The site on MJ1583, a probable S-adenosyl-L-methionine-binding protein from Methanocaldococcus jannaschii, posed a problem of mixed chemistry. Its strands displayed aromatic and aliphatic side chains among lysines, with glutamate and arginine nearby, so a binder had to cover nonpolar surface while accommodating charges of both signs.

The target sequence was: MYYLKPIGVVEQNENYTVLNIFDEFVEGLDGLKEGDYIIVLVWFHKNDSEEKRKILKVHPRGDINNPLKGVFATRSPYRPNPIGKYTVKIHKIYRNKIFIDKIDAYNETPIIDIKIFSEKLDCPKI

The starting design, a 68-residue minibinder that met the site with two helices, was: QSLLEKYLEDVSGLEEEFERDMAEAIKSGASDDEKIKIIKEYLLMLQVFKKLFIKEYKRREKSGESNQ

Computed backbone of the complex, before any changes:
């Protein structure tokens, strides 16, 4: 059995999002700085039910007029592992908190991982 | 270290960072807009730390955890 554990939570504010990292993982933030781009992986906990995780086809963007597609050909949160991915710029880091531009995750969404963004690794060349 | 003591240490550190940043901005001849940006950032961070402290304090009261 493989498992994931949260490293922090998303805290939503009016104009900012804060990544609130649990104290036991704060040393993992060493080397991140203001202006860096990071990839934030979250768990869409509101899609974490047996019923929703069995879904393998969706109408893209929820539009019934679009033909069904396999979930892996979409960015739908309906999928076997409801992982969300955000690429964001760090505005500020202080202690265990990372301040970023507002993202559309729910307040208290679990954070499962953070990676440094790399254009070479993350942007396919055409 | 108690939850309150950690919070007070964190906000004391925010104040020290703010004072350092503002002193450097004044010394370097920063514009009023740049100084206002430093103030706004400081106030935002204080608001976030206060909100999260109150939230954790209330969570501990509900769970019956004793304060240290």
């Amino acid at each position: 059995m493989y498992y994931l554990k949260p490293i922090g939570v998303v805290e939503q504010n009016e104009n900012y999002t804060v990544l609130n990292i649990f104290d036991e993982f704060v040393e993992g933030l060493d080397g991140l700085k203001e202006g860096d781009y990071i990839i934030v992986l979250v768990w869409f906990h509101k899609n974490d039910s047996e019923e929703k995780r069995k879904i393998l086809k969706v109408h893209p963007r929820g539009d019934i007029n679009n033909p069904l597609k396999g979930v892996f050909a979409t960015r739908s949160p309906y999928r076997p592992n409801p992982i969300g991915k955000y690429t964001v710029k760090i505005h500020k880091i202080y202690r265990n908190k990372i301040f970023i531009d507002k993202i559309d995750a729910y307040n208290e969404t679990p954070i499962i991982d953070i990676k440094i963004f790399s254009e070479k690794l993350d942007c396919p060349k055409i | 270290q108690s939850l309150l003591e950690k919070y007070l240490e964190d906000v004391s550190g925010l104040e020290e960072e703010f004072e350092r940043d503002m002193a450097e901005a004044i010394k370097s001849g920063a514009s009023d807009d740049e100084k206002i940006k430093i103030i706004k950032e400081y106030l935002l961070m204080l608001q976030v730390f206060k909100k999260l402290f109150i939230k954790e304090y209330k969570r501990r009261e509900k769970s019956g955890e004793s304060n240290q």

All structures and binding effects described here were inferred by computation, and none was observed experimentally. Each trial made one or two swaps in the template, meaning the best binder so far, and was compared with it.

## Trial 1: Glu19Gln and Phe49Leu

Binder Glu19, on helix 1, had no stable target contact, while Phe49, on helix 2, rested against target Tyr94 and Lys97. The pair of swaps underperformed in silico and was dropped. No reliable binding pose emerged. Loss of the aromatic ring seemed the likelier cause, although the swaps were not separated.

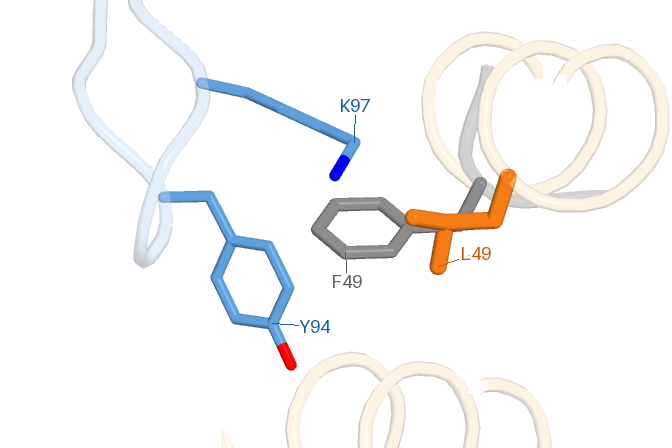
Phe49Leu is shown with the old side chain in gray, the new one in orange, and target Tyr94 and Lys97 in blue. These views use one predicted model apiece and draw its polar contacts as dashes; the discussion ignores those that don't recur across predictions.

## Trial 2: Gly13Phe

Gly13 of binder helix 1 only grazed target Tyr94 and Arg95. The predicted effect of phenylalanine there was strongly negative, and glycine stayed. The binder could no longer be placed with confidence, perhaps because the helix passed too close to the target to admit a bulky ring.

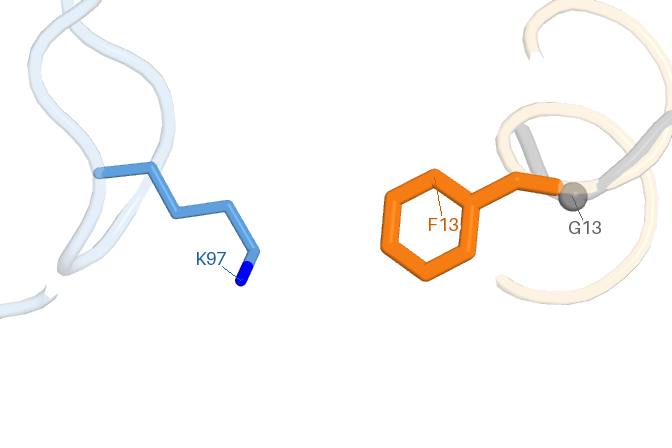
Gly13Phe is shown near target Lys97, with the old binder laid onto the new pose.

## Trial 3: Glu41Met and Leu44Ile

On binder helix 2, Glu41 lay against target Lys92 but also near the like charge of target Glu34, and Leu44 touched target Tyr16. This variant outperformed the template in silico and replaced it.

Met41 contacted target Tyr16 and Lys92, Ile44 contacted target Asn15 and Tyr16, and binder Asp21 gained a salt bridge to Lys92. Methionine plausibly relieved the repulsion while still covering the hydrocarbon stem of the lysine, but its share of the gain was not isolated.

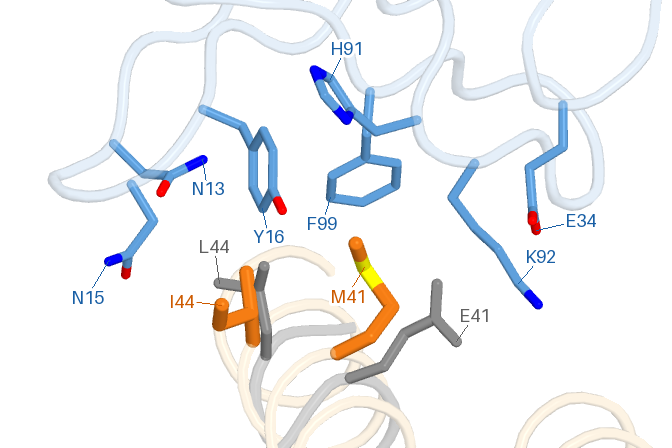
Glu41Met and Leu44Ile are shown among target residues including Asn15, Tyr16, Glu34 and Lys92.

## Trial 4: Met45Glu and Phe49Ile

Binder Met45 sat among target Lys92, Tyr94 and Phe99, and Phe49, a helical turn away, covered target Tyr94 and Lys97. Together the swaps had a negative predicted effect, and neither was kept. Glu45 formed a salt bridge with Lys92 but lost Tyr94, while Ile49 lost Lys97. The new ion pair apparently could not repay the thinner packing and the cost of drawing a carboxylate out of water.

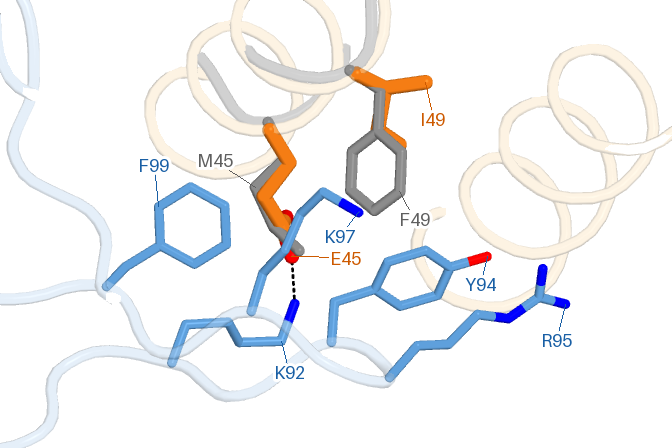
Met45Glu and Phe49Ile are shown with target Lys92, Tyr94, Arg95, Lys97 and Phe99.

## Trial 5: Ile44Gln and Met45Trp

In the template, Ile44 touched target Asn15 and Tyr16, and Met45 lay among target Lys92, Tyr94 and Phe99. The variant underperformed by a wide margin in silico and was discarded. With no dependable pose, contacts offered no explanation. A rigid indole may have overfilled the space that flexible methionine occupied, and polar glutamine may have added to the cost.

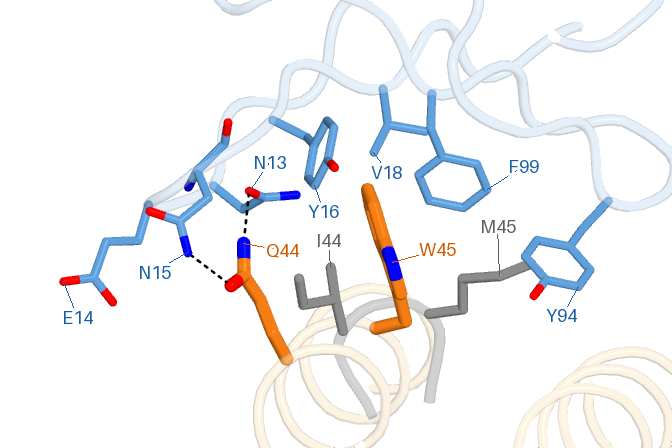
Ile44Gln and Met45Trp are shown with target residues including Asn15, Tyr16, Tyr94 and Phe99.

## Trial 6: Ile44Leu

This swap restored the starting leucine where binder Ile44 met target Asn15 and Tyr16. Its predicted effect was negative, so isoleucine remained. Leu44 touched target Tyr16 and Phe99, and binder Lys51 gained polar contacts with target Glu11 and Asn13. The reversal suggested that isoleucine had contributed in trial 3, possibly because branching close to the backbone fitted this surface better.

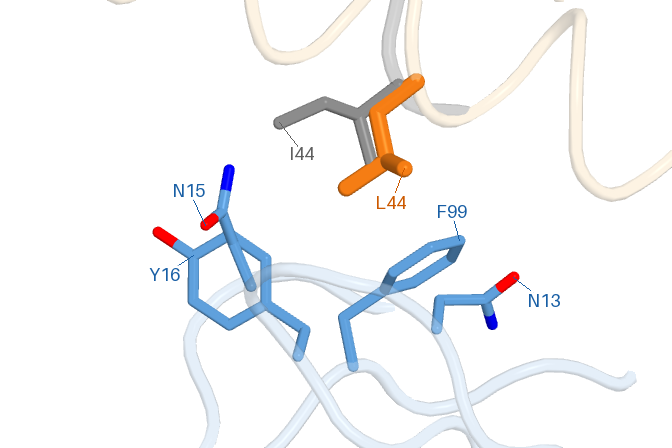
Ile44Leu is shown beside target Asn13, Asn15, Tyr16 and Phe99.

## Trial 7: Leu52Ser

Farther along helix 2, binder Leu52 leaned on two charged target residues, Glu11 and Lys97. Serine slightly outperformed it in silico and entered the template. Ser52 hydrogen-bonded to Lys97, while binder Lys51 lost a hydrogen bond to the backbone of target Gln12 and binder Lys55 lost its salt bridge to Glu11. A small polar group may have suited these charged surroundings, with the losses limiting the benefit.

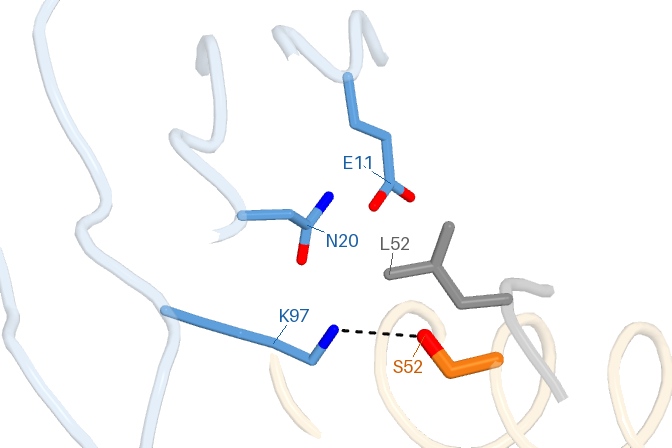
Leu52Ser is shown with target Glu11, Asn20 and Lys97.

## Trial 8: Ile44Ser and Phe49Tyr

Binder Ile44 contacted target Asn15 and Tyr16, and Phe49 now reached target Tyr94, Arg95 and Lys97. The predicted effect was negative, leaving the template unchanged. Ser44 hydrogen-bonded to Asn15 and still touched Tyr16, while Tyr49 kept Tyr94 and Lys97 but lost Arg95. Binder Ser52 also lost its bond to Lys97. Less nonpolar bulk at position 44 or an awkward hydroxyl at 49 could have been responsible.

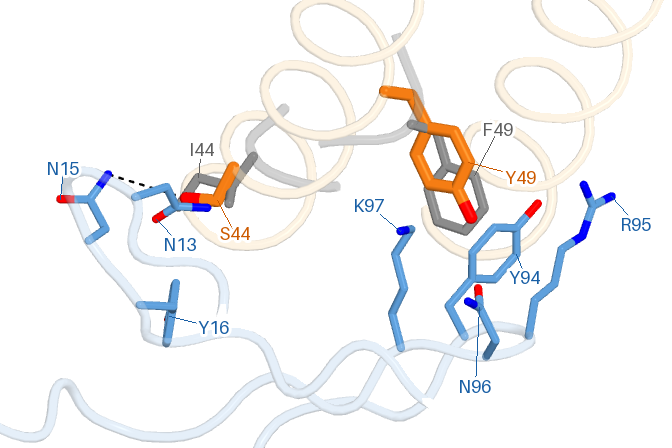
Ile44Ser and Phe49Tyr are shown with target residues including Asn15, Tyr16, Tyr94, Arg95 and Lys97.

## Trial 9: Leu14Tyr and Asp21Lys

On helix 1, binder Leu14 met target Tyr94 through packing and a backbone hydrogen bond, and Asp21 paired with target Lys92. The combination underperformed in silico and was set aside. Tyr14 preserved both interactions and also reached Lys92. Lys21 formed a salt bridge to target Glu34 but put positive charge beside Lys92, which may have outweighed the added contacts.

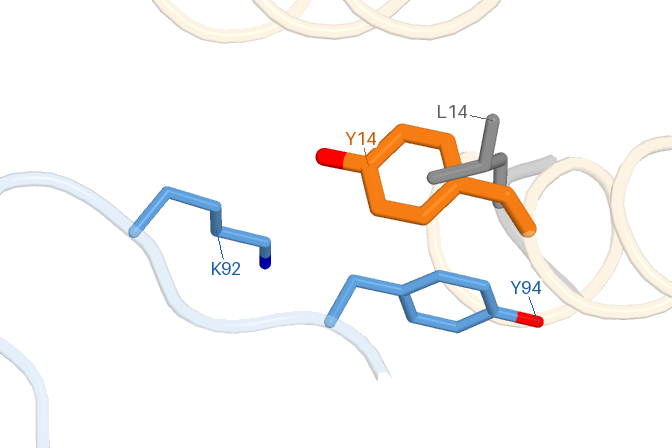
Leu14Tyr is shown against target Lys92 and Tyr94.

## Trial 10: Glu17Tyr

Binder Glu17 supplied another salt bridge from helix 1 to target Lys92. The predicted effect of tyrosine was roughly neutral, and the template kept glutamate. Tyr17 lay along Lys92 and hydrogen-bonded to both it and target Glu34, apparently an even exchange for the ion pair.

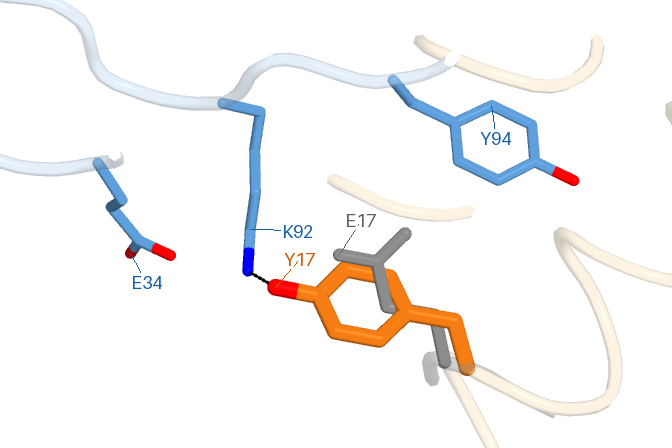
Glu17Tyr is shown with target Glu34, Lys92 and Tyr94.

## Trial 11: Ile44Tyr

An aromatic ring replaced binder Ile44, the neighbor of target Asn15 and Tyr16. In silico the swap underperformed, and it was not retained. Tyr44 touched both residues and added a hydrogen bond to Asn15. Binder Lys51 gained polar contacts, while Lys55 lost its salt bridge to target Glu108. The contacts did not clearly explain the result, though isoleucine's compact shape may have mattered more than an extra bond.

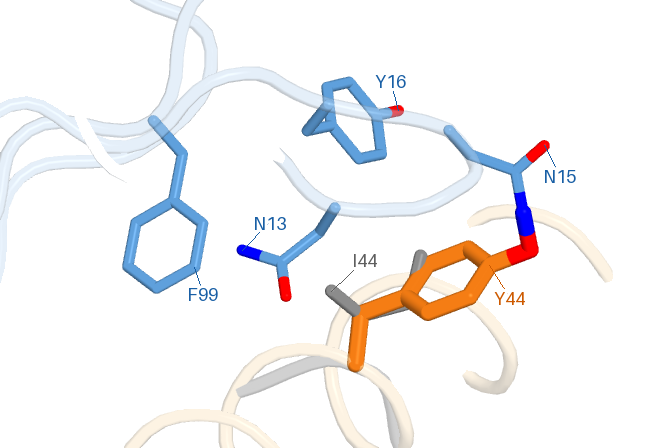
Ile44Tyr is shown beside target Asn13, Asn15, Tyr16 and Phe99.

## Trial 12: Leu14Met and Met41Trp

Binder Leu14 had its packing and backbone hydrogen bond with target Tyr94, while Met41 touched target Tyr16, Lys92 and Phe99. The predicted effect was positive, and both swaps were carried forward.

Met14 still rested on Tyr94, without the hydrogen bond. Trp41 kept Lys92 and Phe99 and exchanged Tyr16 for target His91. Nearby, binder Ile44 gained Phe99 and lost target Asn15, and binder Val48 reached Tyr16. Broader nonpolar packing around the indole probably compensated for lost hydrogen bonds, including those from binder Asp10 and Ser52.

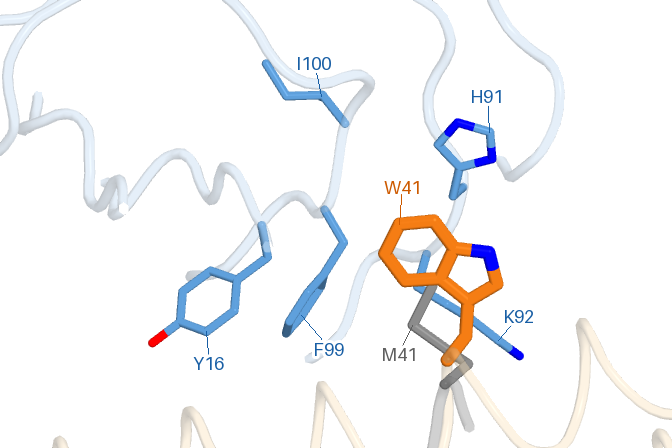
Met41Trp is shown with target Tyr16, His91, Lys92, Phe99 and Ile100.

## Trial 13: Trp41Tyr and Phe49Glu

Binder Trp41 covered target His91, Lys92 and Phe99, and Phe49 spanned target Tyr94, Arg95, Lys97 and Phe99. Replacing both had a strongly negative predicted effect, so the template stood. Tyr41 no longer reached His91, and Glu49 retained only Lys97, with which it formed a salt bridge. As in trial 4, an ion pair seemed a poor substitute for nonpolar coverage, though either swap could have contributed.

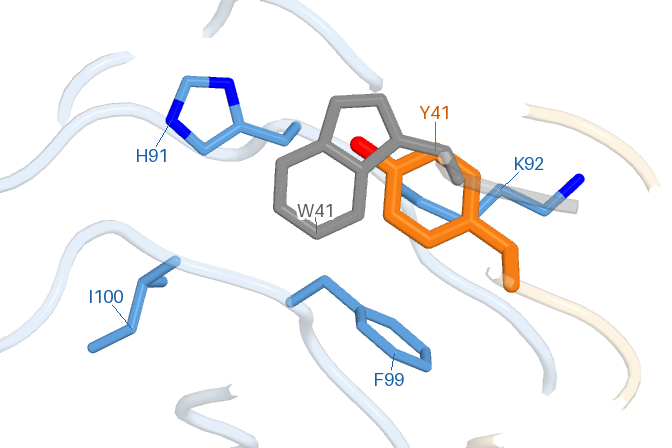
Trp41Tyr is shown against target His91, Lys92, Phe99 and Ile100.

## Trial 14: Asp10Gln and Ser52Gln

Asp10 of binder helix 1 touched target Tyr94 and formed a salt bridge with target Arg95, whereas Ser52 now only brushed target Lys97. The two glutamines underperformed in silico and were not adopted. Gln10 lay against Arg95 without the charge pairing and made a backbone hydrogen bond to Tyr94, while Gln52 hydrogen-bonded to Lys97. The missing salt bridge, along with packing lost by binder Val48 and Phe49, was a plausible cause.

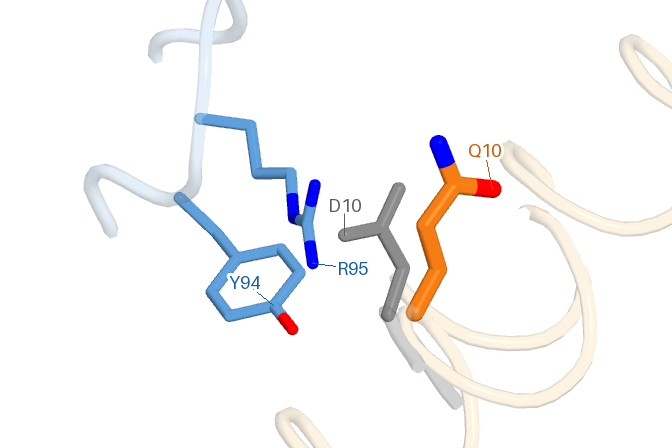
Asp10Gln is shown with target Tyr94 and Arg95.

## Trial 15: Trp41Met and Phe49Leu

These swaps removed the binder rings that met target His91, Lys92 and Phe99 from position 41, and target Tyr94, Arg95, Lys97 and Phe99 from position 49. The variant underperformed severely in silico and was dropped. Met41 traded His91 for target Tyr16, and Leu49 made no lasting target contact. Hydrophobicity alone appeared insufficient without the reach and flat faces of the rings.

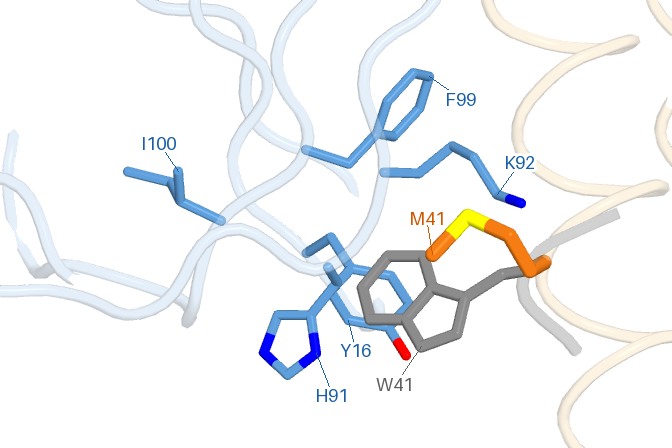
Trp41Met is shown with target Tyr16, His91, Lys92, Phe99 and Ile100.

## Trial 16: Trp41Met

Here only binder Trp41, lying on target His91, Lys92 and Phe99, was changed. The predicted effect was negative, and tryptophan stayed. Met41 again touched target Tyr16 in place of His91, and binder Val48 lost Tyr16. This supported a contribution from tryptophan in trial 12. Because the decline was milder than in trial 15, it also implied that Phe49Leu had carried its own cost.

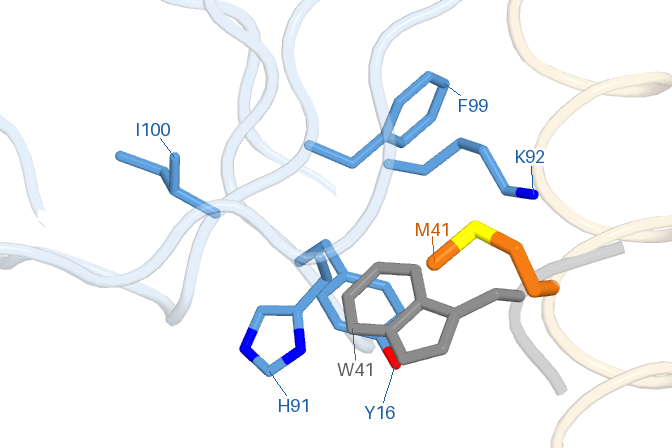
The lone Trp41Met swap is shown among target Tyr16, His91, Lys92, Phe99 and Ile100.

## Trial 17: Gln1Met and Glu9Asp

Gln1, at the binder's amino terminus, had no persistent target contact, and Glu9 on helix 1 only skimmed target Tyr94 and Arg95. The variant ran about level with the template in silico and did not replace it. Met1 remained unengaged, while Asp9 formed a salt bridge to Arg95. Binder Asp10 and Phe49 lost some packing, which may have offset any gain.

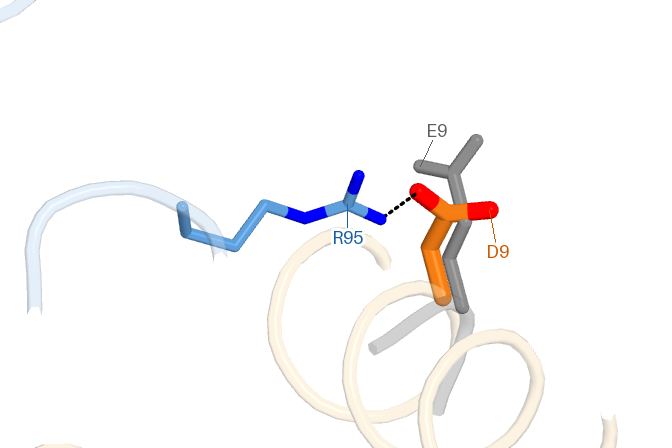
Glu9Asp is shown beside target Arg95.

## Trial 18: Met14Lys and Met45Gln

Binder Met14 and Met45 approached target Tyr94 from different helices, with Met45 also touching target Lys92 and Phe99. The predicted effect was strongly negative, and both methionines were retained. No trustworthy pose was obtained. Charged and polar groups may have disrupted the nonpolar cluster around Tyr94, but their separate effects remained unknown.

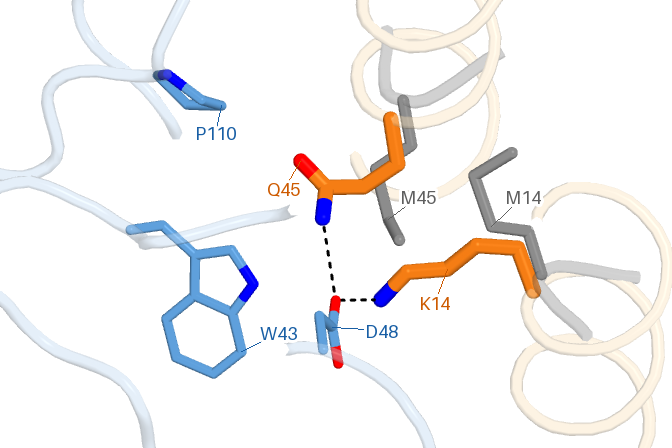
Met14Lys and Met45Gln are shown near target Trp43, Asp48 and Pro110, with the old binder laid onto the new pose.

## The resulting design and the target's preferences

The best design was the template from trial 12: QSLLEKYLEDVSGMEEEFERDMAEAIKSGASDDEKIKIIKWYLIMLQVFKKSFIKEYKRREKSGESNQ

It differed from the start by Leu14Met, Glu41Trp, Leu44Ile and Leu52Ser. It far outperformed the start in silico, and its interface was predicted with confidence.

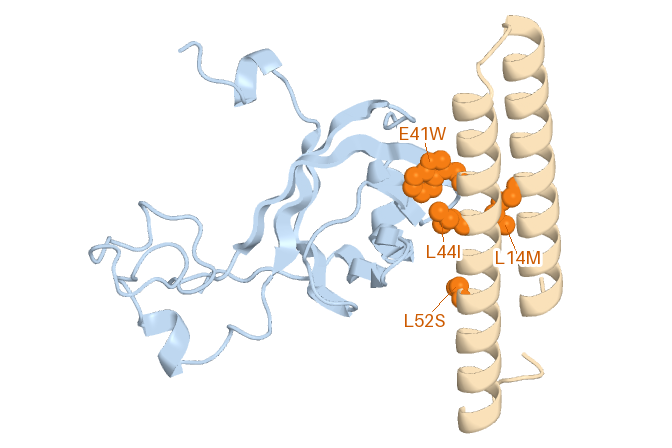
The whole final complex is shown with the target in pale blue, the binder in pale orange, and side chains that differ from the start as orange spheres.

The predictions favored a nonpolar face on binder helix 2. Position 41 did best with a broad tryptophan ring over target His91, Lys92 and Phe99. Position 44 favored compact, beta-branched isoleucine over leucine or tyrosine. Flexible Met45 and aromatic Phe49 covered the region around target Tyr94 and Phe99, and every variant that replaced either underperformed in silico, although each carried two swaps. Binder Val48, never varied, completed this face against target Tyr16, Val18, Lys97 and Phe99.

On binder helix 1, the favored design kept glycine at 13, a nonpolar side chain at 14, and acids facing the target's basic residues: Asp10 toward Arg95, and Glu17 and Asp21 toward Lys92. Binder position 17 also tolerated tyrosine, and on helix 2 a small polar serine at 52 was slightly preferred to leucine.

The predictions argued against a bulky ring at binder position 13 and a smaller side chain at 41. Less directly, they disfavored an acid at 41, lysine at 14 or 21, glutamine at 10, and polar or oversized replacements at 44, 45 and 49. New hydrogen bonds and salt bridges repeatedly appeared in variants that underperformed, so predicted binding seemed best served by preserving the nonpolar fit and placing complementary charges around it.